# Tuning a nanobody against a DUF4258 protein

The target is a DUF4258 domain-containing protein from Planctomycetota.

Target sequence: MQLFQKLKTLVFEERYVIGQHASERLEERGMMEWQAVVGLANGVLLKERLDAQPNPIIEVSQILEDGTRVKAVWSYLGNSGFAKLVTVHYFDEE

Starting nanobody, numbered sequentially along the chain: QVQLQESGGGLVQAGGSLRLSCAASGNITRNNLMGWYRQAPGKEREFVASITRGGNTNYADSVKGRFTISRDNAKNTVYLQMNSLKPEDTAVYYCAVELFSSVYPGEDDEYWGQGTQVTVSS

Folding the sequences together gives this model.
């Protein structure tokens, strides 16, 4: 839970980056990066992987502005103090 | 390949100012994070400041209010304006860039410059 709160704080403070893969996944559905960013605040934590190397991650269920549900993977970049949106998975994918 | 070239280091008296520059060249992804780190003799390298392509910044507490990071996206160049310098700021300053191309959590390419010496005398 501590990592989830830290990443929410970073994203609220606009200290985040969007990974290239996440950007491509959002573009495939015509979604803007800001939609995934704002969805983190009310997201539901699914998993924390504090042991992940080199950086810890969380998996969060989020709802995009248009109502689309995604599983977002966020990482904490400890060297620079930024959150990174690593990827998104759409729940309507098999 | 990415190459980083720092410049602007030197000797300055306490209370003075320096401006560091770092030009990045090579295959740089659009989404990247540029930053400055420093290493004093006998100490571990520490974070100083970072900046996104969009201009969002982060600073170490020890430099907030005295140092300002900025960047020129057209030139892939990052700057560090260092004011009110203290002897404790003496270190080799390294420029770094992180590319966010990995599809796996926490695995991204990092590139580092060779460093530029900053010495602050009392």

All structures and binding effects here are computed estimates, and none has been tested by experiment.

## The CDR2 and CDR3 loops

The first variant makes the substitution Asn58→Asp in the binder's CDR2, and its predicted interface is likely worse than that of the starting design. An amide gives way to a negative charge of similar size. The model cannot place either nanobody on the target with confidence, so there are no reliable contacts to explain the drop.

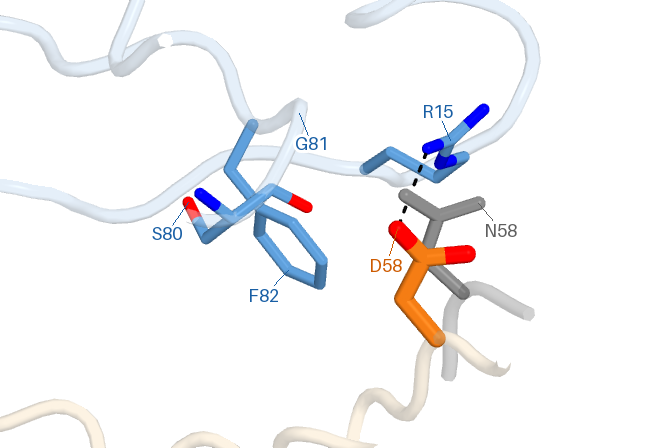
Asn58→Asp near target Arg15, Ser80, Gly81 and Phe82, with the old side chain in gray, the new one in orange and target residues in blue. Dashes in these pictures mark polar contacts in a single prediction; the discussion ignores those that don't recur across predictions.

Carrying Glu98→Asp in CDR3, the nanobody is predicted to bind worse than the starting design. The side chain keeps its charge and loses one carbon of reach, but the binding position remains too uncertain to say why that matters.

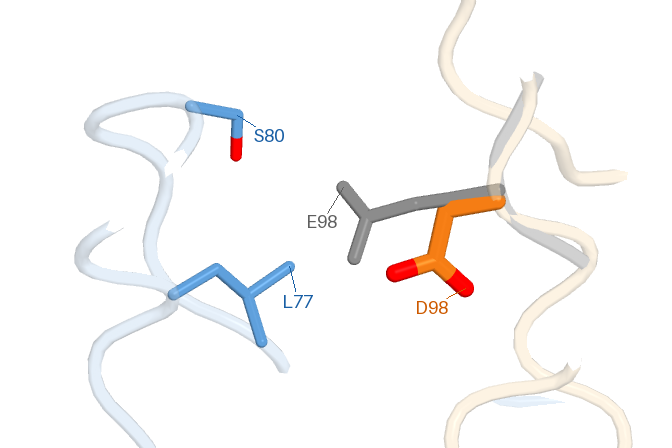
Glu98→Asp beside Leu77 and Ser80 of the target.

Per the model, combining Asn56→Gly in CDR2 with Ser102→Val and Gly106→Asp in CDR3 probably impairs recognition of the target. One site gains flexibility, one loses a hydroxyl and one gains a charge. No dependable complex emerges, and the effects cannot be separated.

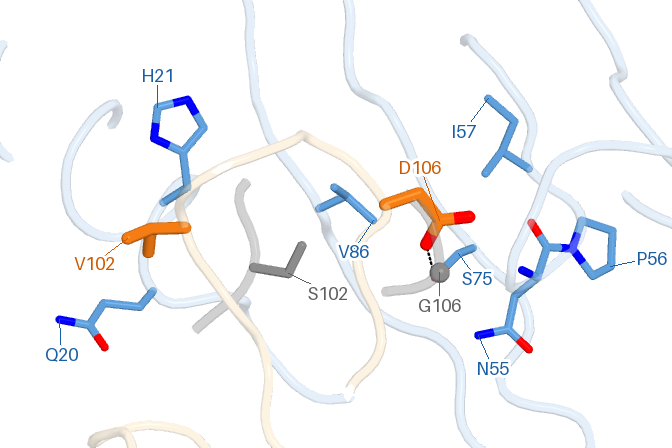
Ser102→Val and Gly106→Asp, with target residues including Gln20, His21, Ile57 and Val86.

With Ser50→Arg in CDR2 and Gly106→Asp in CDR3, the modeled interface is likely poorer than at the start. Two small residues become larger, charged ones, and the nanobody still finds no clear place to sit.

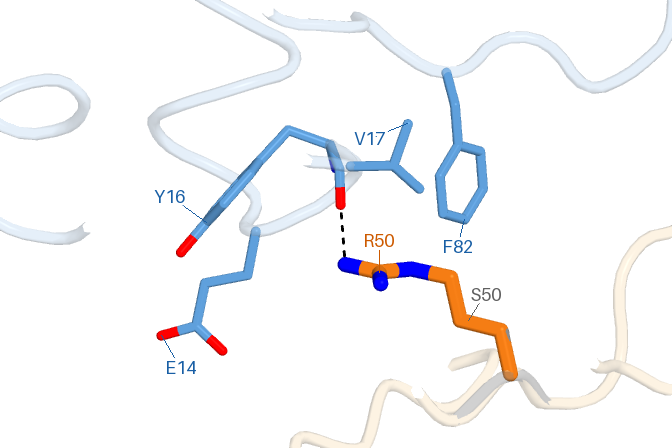
Ser50→Arg near target Glu14, Tyr16, Val17 and Phe82, with the old binder overlaid on the new pose.

A variant with Asn56→Leu alone is expected to bind less well than the starting design. Leucine offers a hydrophobic surface in place of a polar amide, but this does not settle the docking, and the reason for the decline is unclear.

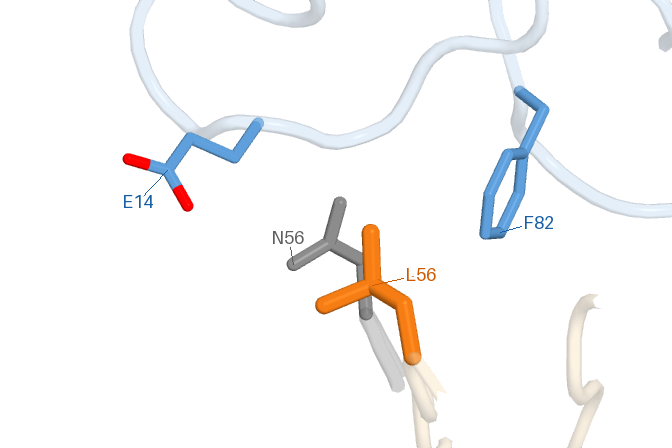
Asn56→Leu next to the target's Glu14 and Phe82.

Pairing Asn58→Thr with Gly106→Pro probably weakens recognition, according to the model. Proline restricts the backbone where glycine leaves it free, which could reshape CDR3, although there is no trustworthy pose in which to check.

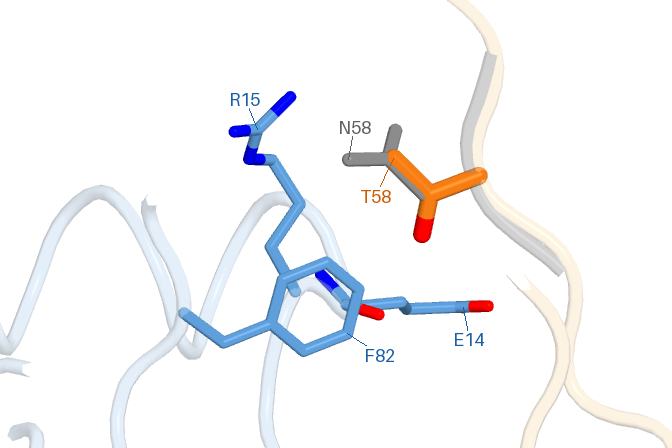
Asn58→Thr with target Glu14, Arg15 and Phe82, the old binder superimposed on the new pose.

For Asn58→His with Gly106→Asn, the computed interface likely falls below that of the starting design. Both new side chains can form hydrogen bonds, yet neither has a partner we can identify with confidence.

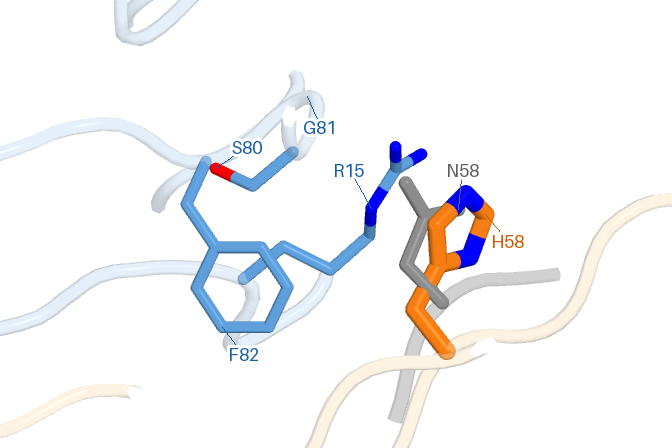
Asn58→His alongside target Arg15, Ser80, Gly81 and Phe82.

With Glu98→Asp, Val103→Ser and Glu107→Tyr, all in CDR3, predicted binding is weaker than at the start. Glu98→Asp is already unfavorable alone, so this tells us little about the other two. The placement stays unresolved.

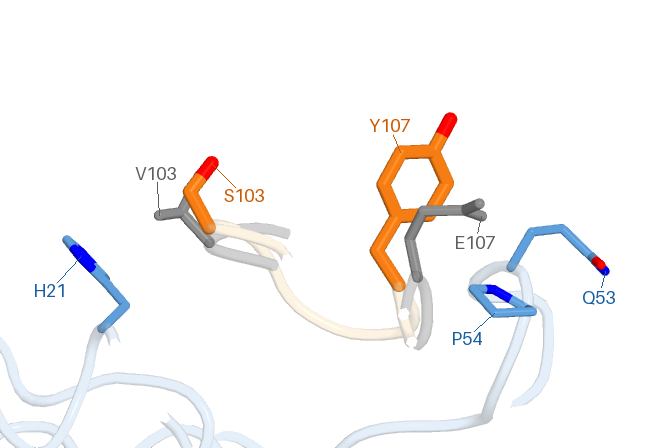
Glu107→Tyr and Val103→Ser near His21, Gln53 and Pro54 of the target.

The model suggests that Asn56→Leu, Phe100→Pro and Asp108→Ala together impair recognition. CDR3 gives up an aromatic ring and a negative charge, and again there is no credible complex to inspect. The starting sequence is still the best design so far.

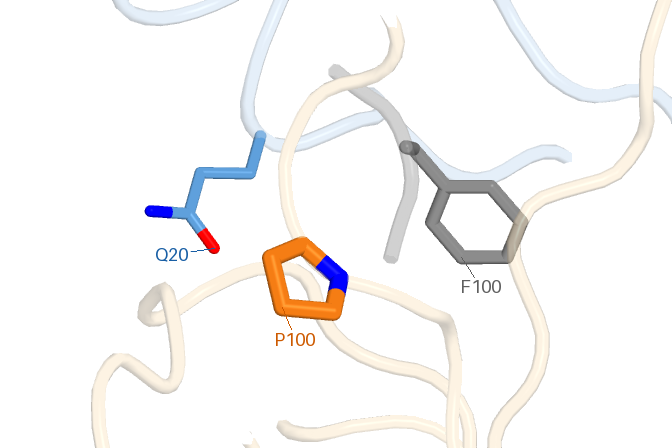
Phe100→Pro near target Gln20, with the old binder laid over the new pose.

## Around the target's Phe82

With Asn31→Phe in CDR1, plus Thr52→Ser and Asn56→Gly in CDR2, the predicted interface is likely better than that of the starting design. There is now a pose clear enough to read. Binder Ser52 rests against Phe82, on a strand of the target, while Gly56 grazes that ring and the target's Glu14. Phe31 has no consistent contact.

Smaller side chains may let CDR2 approach Phe82 more closely. However, Asn56→Gly also appears in an earlier, unfavorable combination, and none of the three is tested alone. All three carry forward in the new best design so far.

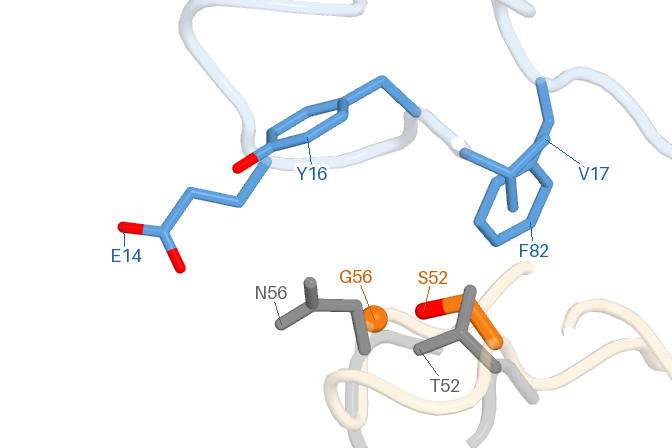
Thr52→Ser and Asn56→Gly with target Glu14, Tyr16, Val17 and Phe82.

Carrying Leu33→Phe in CDR1, Asn58→Ser in CDR2 and Phe100→Met in CDR3, the nanobody is predicted to bind far worse than the best design so far. Beforehand, binder Leu33 lies against target Phe82, and binder Phe100 against target Gln20. Asn58 leans on the target's Arg15 and hydrogen-bonds both to it and to the backbone of Ser80.

Afterward, the model no longer settles on a pose. A ring at 33 may be too bulky, serine may be too short to bridge the partners of Asn58, and methionine lacks the flat face of Phe100. Any of these could contribute.

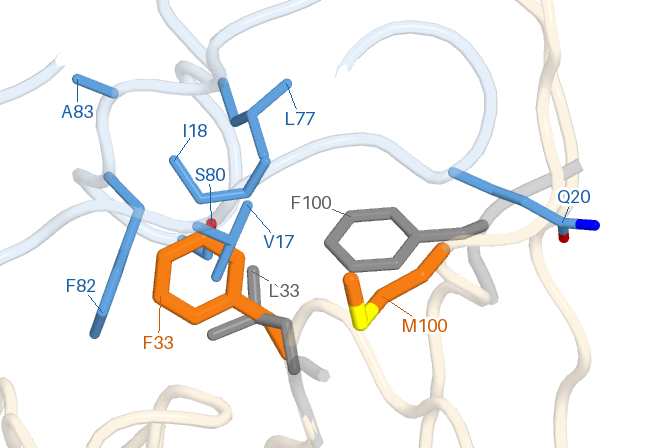
Leu33→Phe and Phe100→Met, overlaid on the earlier design's pose, with target residues including Val17, Gln20, Leu77 and Phe82.

In the model, Leu33→Asp on its own probably damages recognition severely. The leucine's contact with target Phe82 goes, along with any well-defined docking. Burying a carboxylate against a hydrophobic ring costs it its water without supplying a polar partner, which plausibly explains the result. Taken with the previous variant, it suggests that position 33 wants a nonpolar side chain, perhaps of about leucine's size.

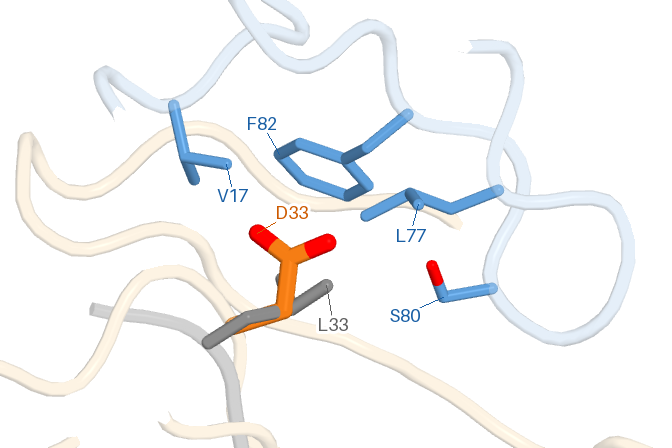
Leu33→Asp placed on the earlier design's pose, near target Val17, Leu77, Ser80 and Phe82.

With Gly56→Thr in CDR2 and Gly106→Leu in CDR3, the modeled interface is likely far better than that of the best design so far. Where Gly56 only brushed the surface, Thr56 packs against target Glu14, Arg15 and Phe82 and hydrogen-bonds to the Glu14 backbone. Threonine's compact mix of a methyl and a hydroxyl seems to suit a spot with both a ring and an available backbone group. The asparagine and leucine tried here earlier lack that combination, though they sat in a different sequence background.

Leu106 has no steady partner, whereas the glycine lightly touched target Gln53 and Pro54. Elsewhere, binder Phe31 now settles against target Gly19, Gln20 and Ser23, and binder Asn32 loses its contact with Val17. The contacts point toward Thr56, but Leu106 could act by shaping its loop, so the credit stays with the pair. Both are kept.

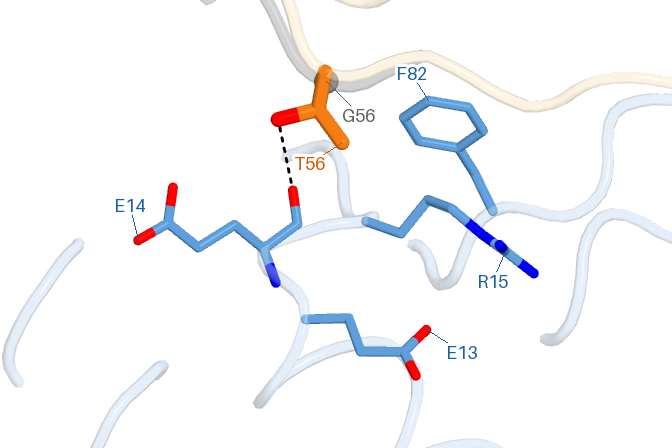
Gly56→Thr with the target's Glu13, Glu14, Arg15 and Phe82.

## CDR1 and the helix at Gln20

A variant with Phe31→Val and Ser52→Gly is expected to bind much less well than the best design so far. Binder Phe31 had covered target Gly19 and the helical residues Gln20 and Ser23, while Ser52 touched Phe82. The variant has no reliable pose. Glycine leaves room on a target's surface for a ring to lie close, and valine probably cannot cover the same area. Removing the Ser52 side chain may also leave a gap, so the cause could lie at either site.

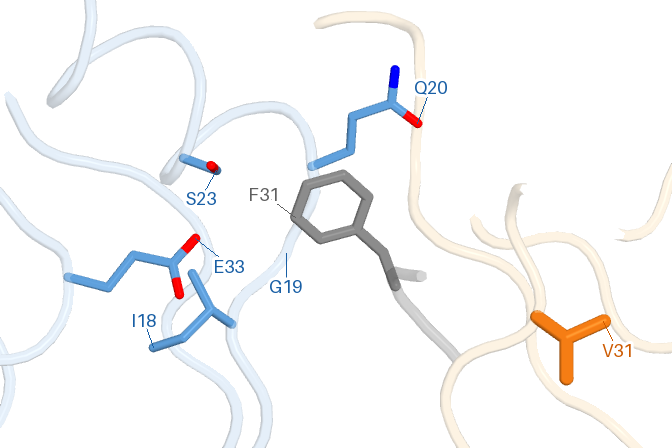
Phe31→Val superimposed on the earlier design's pose, with target Ile18, Gly19, Gln20, Ser23 and Glu33.

Per the model, Phe31→Thr with Val103→Gln probably impairs recognition sharply. The broad contact of Phe31 is again removed, whereas binder Val103 only skimmed target His21, and the docking becomes uncertain. Two variants with a short, branched residue at 31 now fare badly. That suggests the ring matters, although each carries a second substitution.

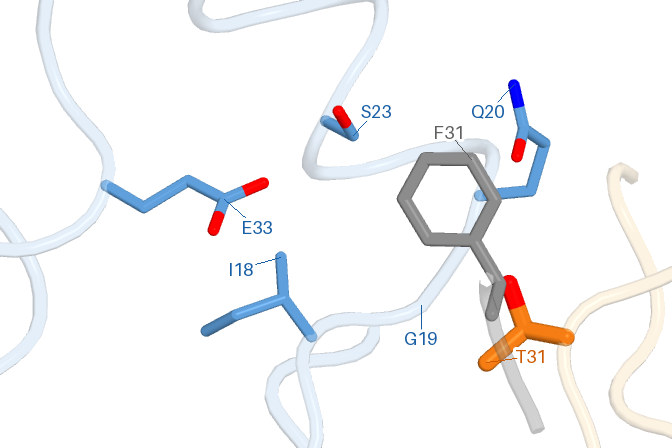
Phe31→Thr near Ile18, Gly19, Gln20, Ser23 and Glu33 of the target.

## CDR3 and the neighboring loops

With Glu107→Met in CDR3, the computed interface is likely better than that of the best design so far. Both residues pack against Pro54 in a target loop. A proline ring offers nothing to balance a negative charge, so flexible, nonpolar methionine is plausibly the better neighbor.

Nearby contacts shift too. Binder Pro105 now meets target His21 and makes a backbone hydrogen bond to Lys84, and binder Leu106 takes over from Tyr104 against target Val86. The gain belongs to this single substitution, though it may work partly by reseating the loop. Met107 is carried forward.

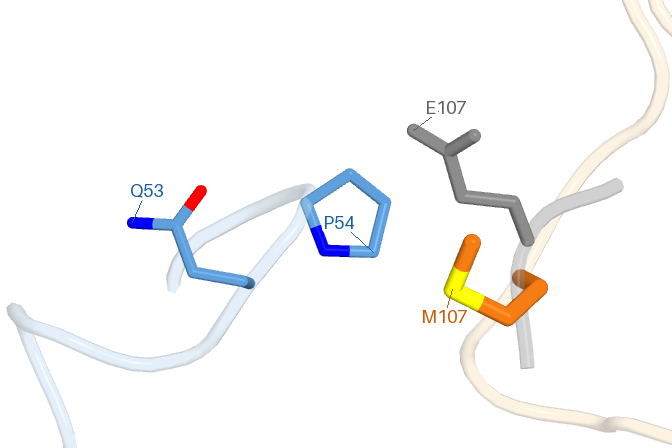
Glu107→Met beside target Gln53 and Pro54.

Carrying Leu33→Asp, Ser52→Gly and Ser102→Glu, the binder is predicted to bind far worse than the best design so far. Before the change, Leu33 sits against target Val17 and Phe82, Ser52 against Phe82, and Ser102 against Gln20 and His21. After it, the model has no firm placement. Leu33→Asp is very costly alone in an earlier design and may be enough to explain this, so we learn little about the other two.

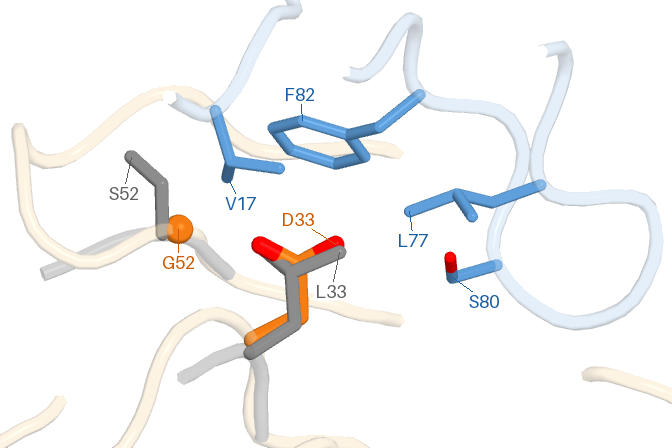
Leu33→Asp and Ser52→Gly on the earlier design's pose, with target Val17, Leu77, Ser80 and Phe82.

The model indicates that Arg30→Met in CDR1, with Pro105→Val and Asp108→Phe in CDR3, probably harms recognition greatly. Binder Arg30 had formed a salt bridge with target Glu33 and a hydrogen bond to Ser23. Asp108 had paired with target Lys84, and Pro105 had touched His21 and bonded to Lys84 through its backbone.

The variant cannot be docked with confidence. Nonpolar replacements cannot make either salt bridge, and losing proline may loosen the loop, but the share of each is unknown.

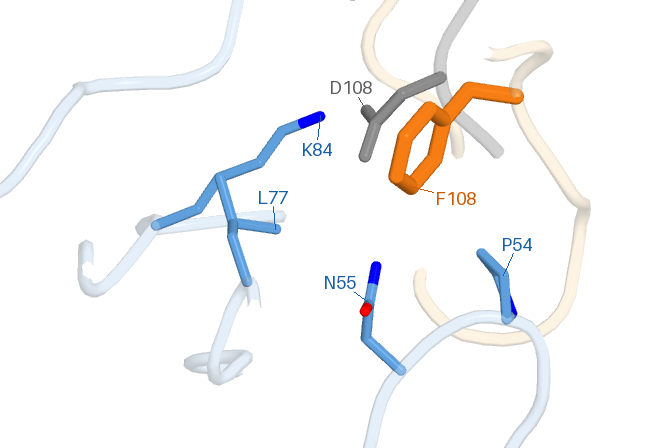
Asp108→Phe with the target's Pro54, Asn55, Leu77 and Lys84.

## The whole interface

The best design overall differs from the start by Asn31→Phe, Thr52→Ser, Asn56→Thr (by way of glycine), Gly106→Leu and Glu107→Met. It is predicted to bind far better than the starting nanobody, and its modeled interface is a confident one.

Its sequence: QVQLQESGGGLVQAGGSLRLSCAASGNITRFNLMGWYRQAPGKEREFVASISRGGTTNYADSVKGRFTISRDNAKNTVYLQMNSLKPEDTAVYYCAVELFSSVYPLMDDEYWGQGTQVTVSS

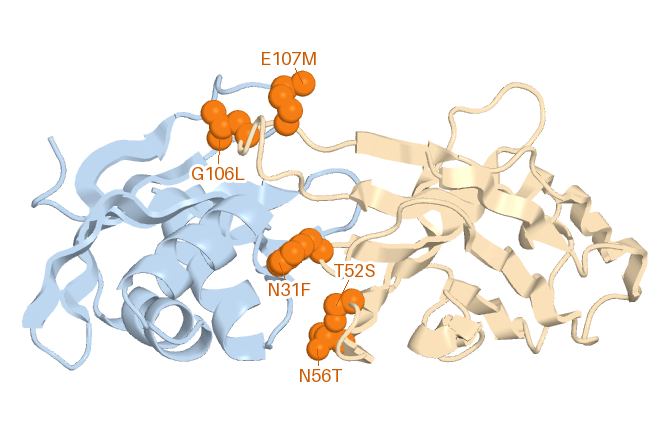
The whole final complex, with the target in pale blue, the binder in pale orange and the side chains that differ from the start as orange spheres.

The predictions favor close, uncharged packing around the target's Val17 and Phe82. Binder Leu33 touches both, while Ser52 and Thr56 meet Phe82, and Thr56 also bonds to the Glu14 backbone. Binder Phe100 lies against target Val17, Leu77 and Lys84 and makes a backbone-to-backbone hydrogen bond with Gln20.

Around that center, the models favor an aromatic ring at binder position 31, over target Gly19, Gln20 and Ser23. In CDR3, Ser102 and Pro105 meet the target's His21, while nonpolar Leu106 and Met107 cover Val86 and Pro54.

Polar partners complete the modeled fit. Binder Arg30 and Asp108 match the charges of target Glu33 and Lys84, and Asn58 links Arg15 to the Ser80 backbone. Binder Ser50 and Glu98 also hydrogen-bond to Ser80, and Tyr37 and Glu110 to Asn79, while framework Phe47 rests against Ser80. Most of these roles are read from the structure and are not isolated by a variant.

The predictions argue most clearly against a negative charge at binder position 33, and they prefer methionine to glutamate at 107. With less certainty, because the substitutions come in groups, they also discourage enlarging Leu33, shrinking Phe31, trimming Ser52 to glycine or replacing the salt-bridging residues with hydrophobic ones.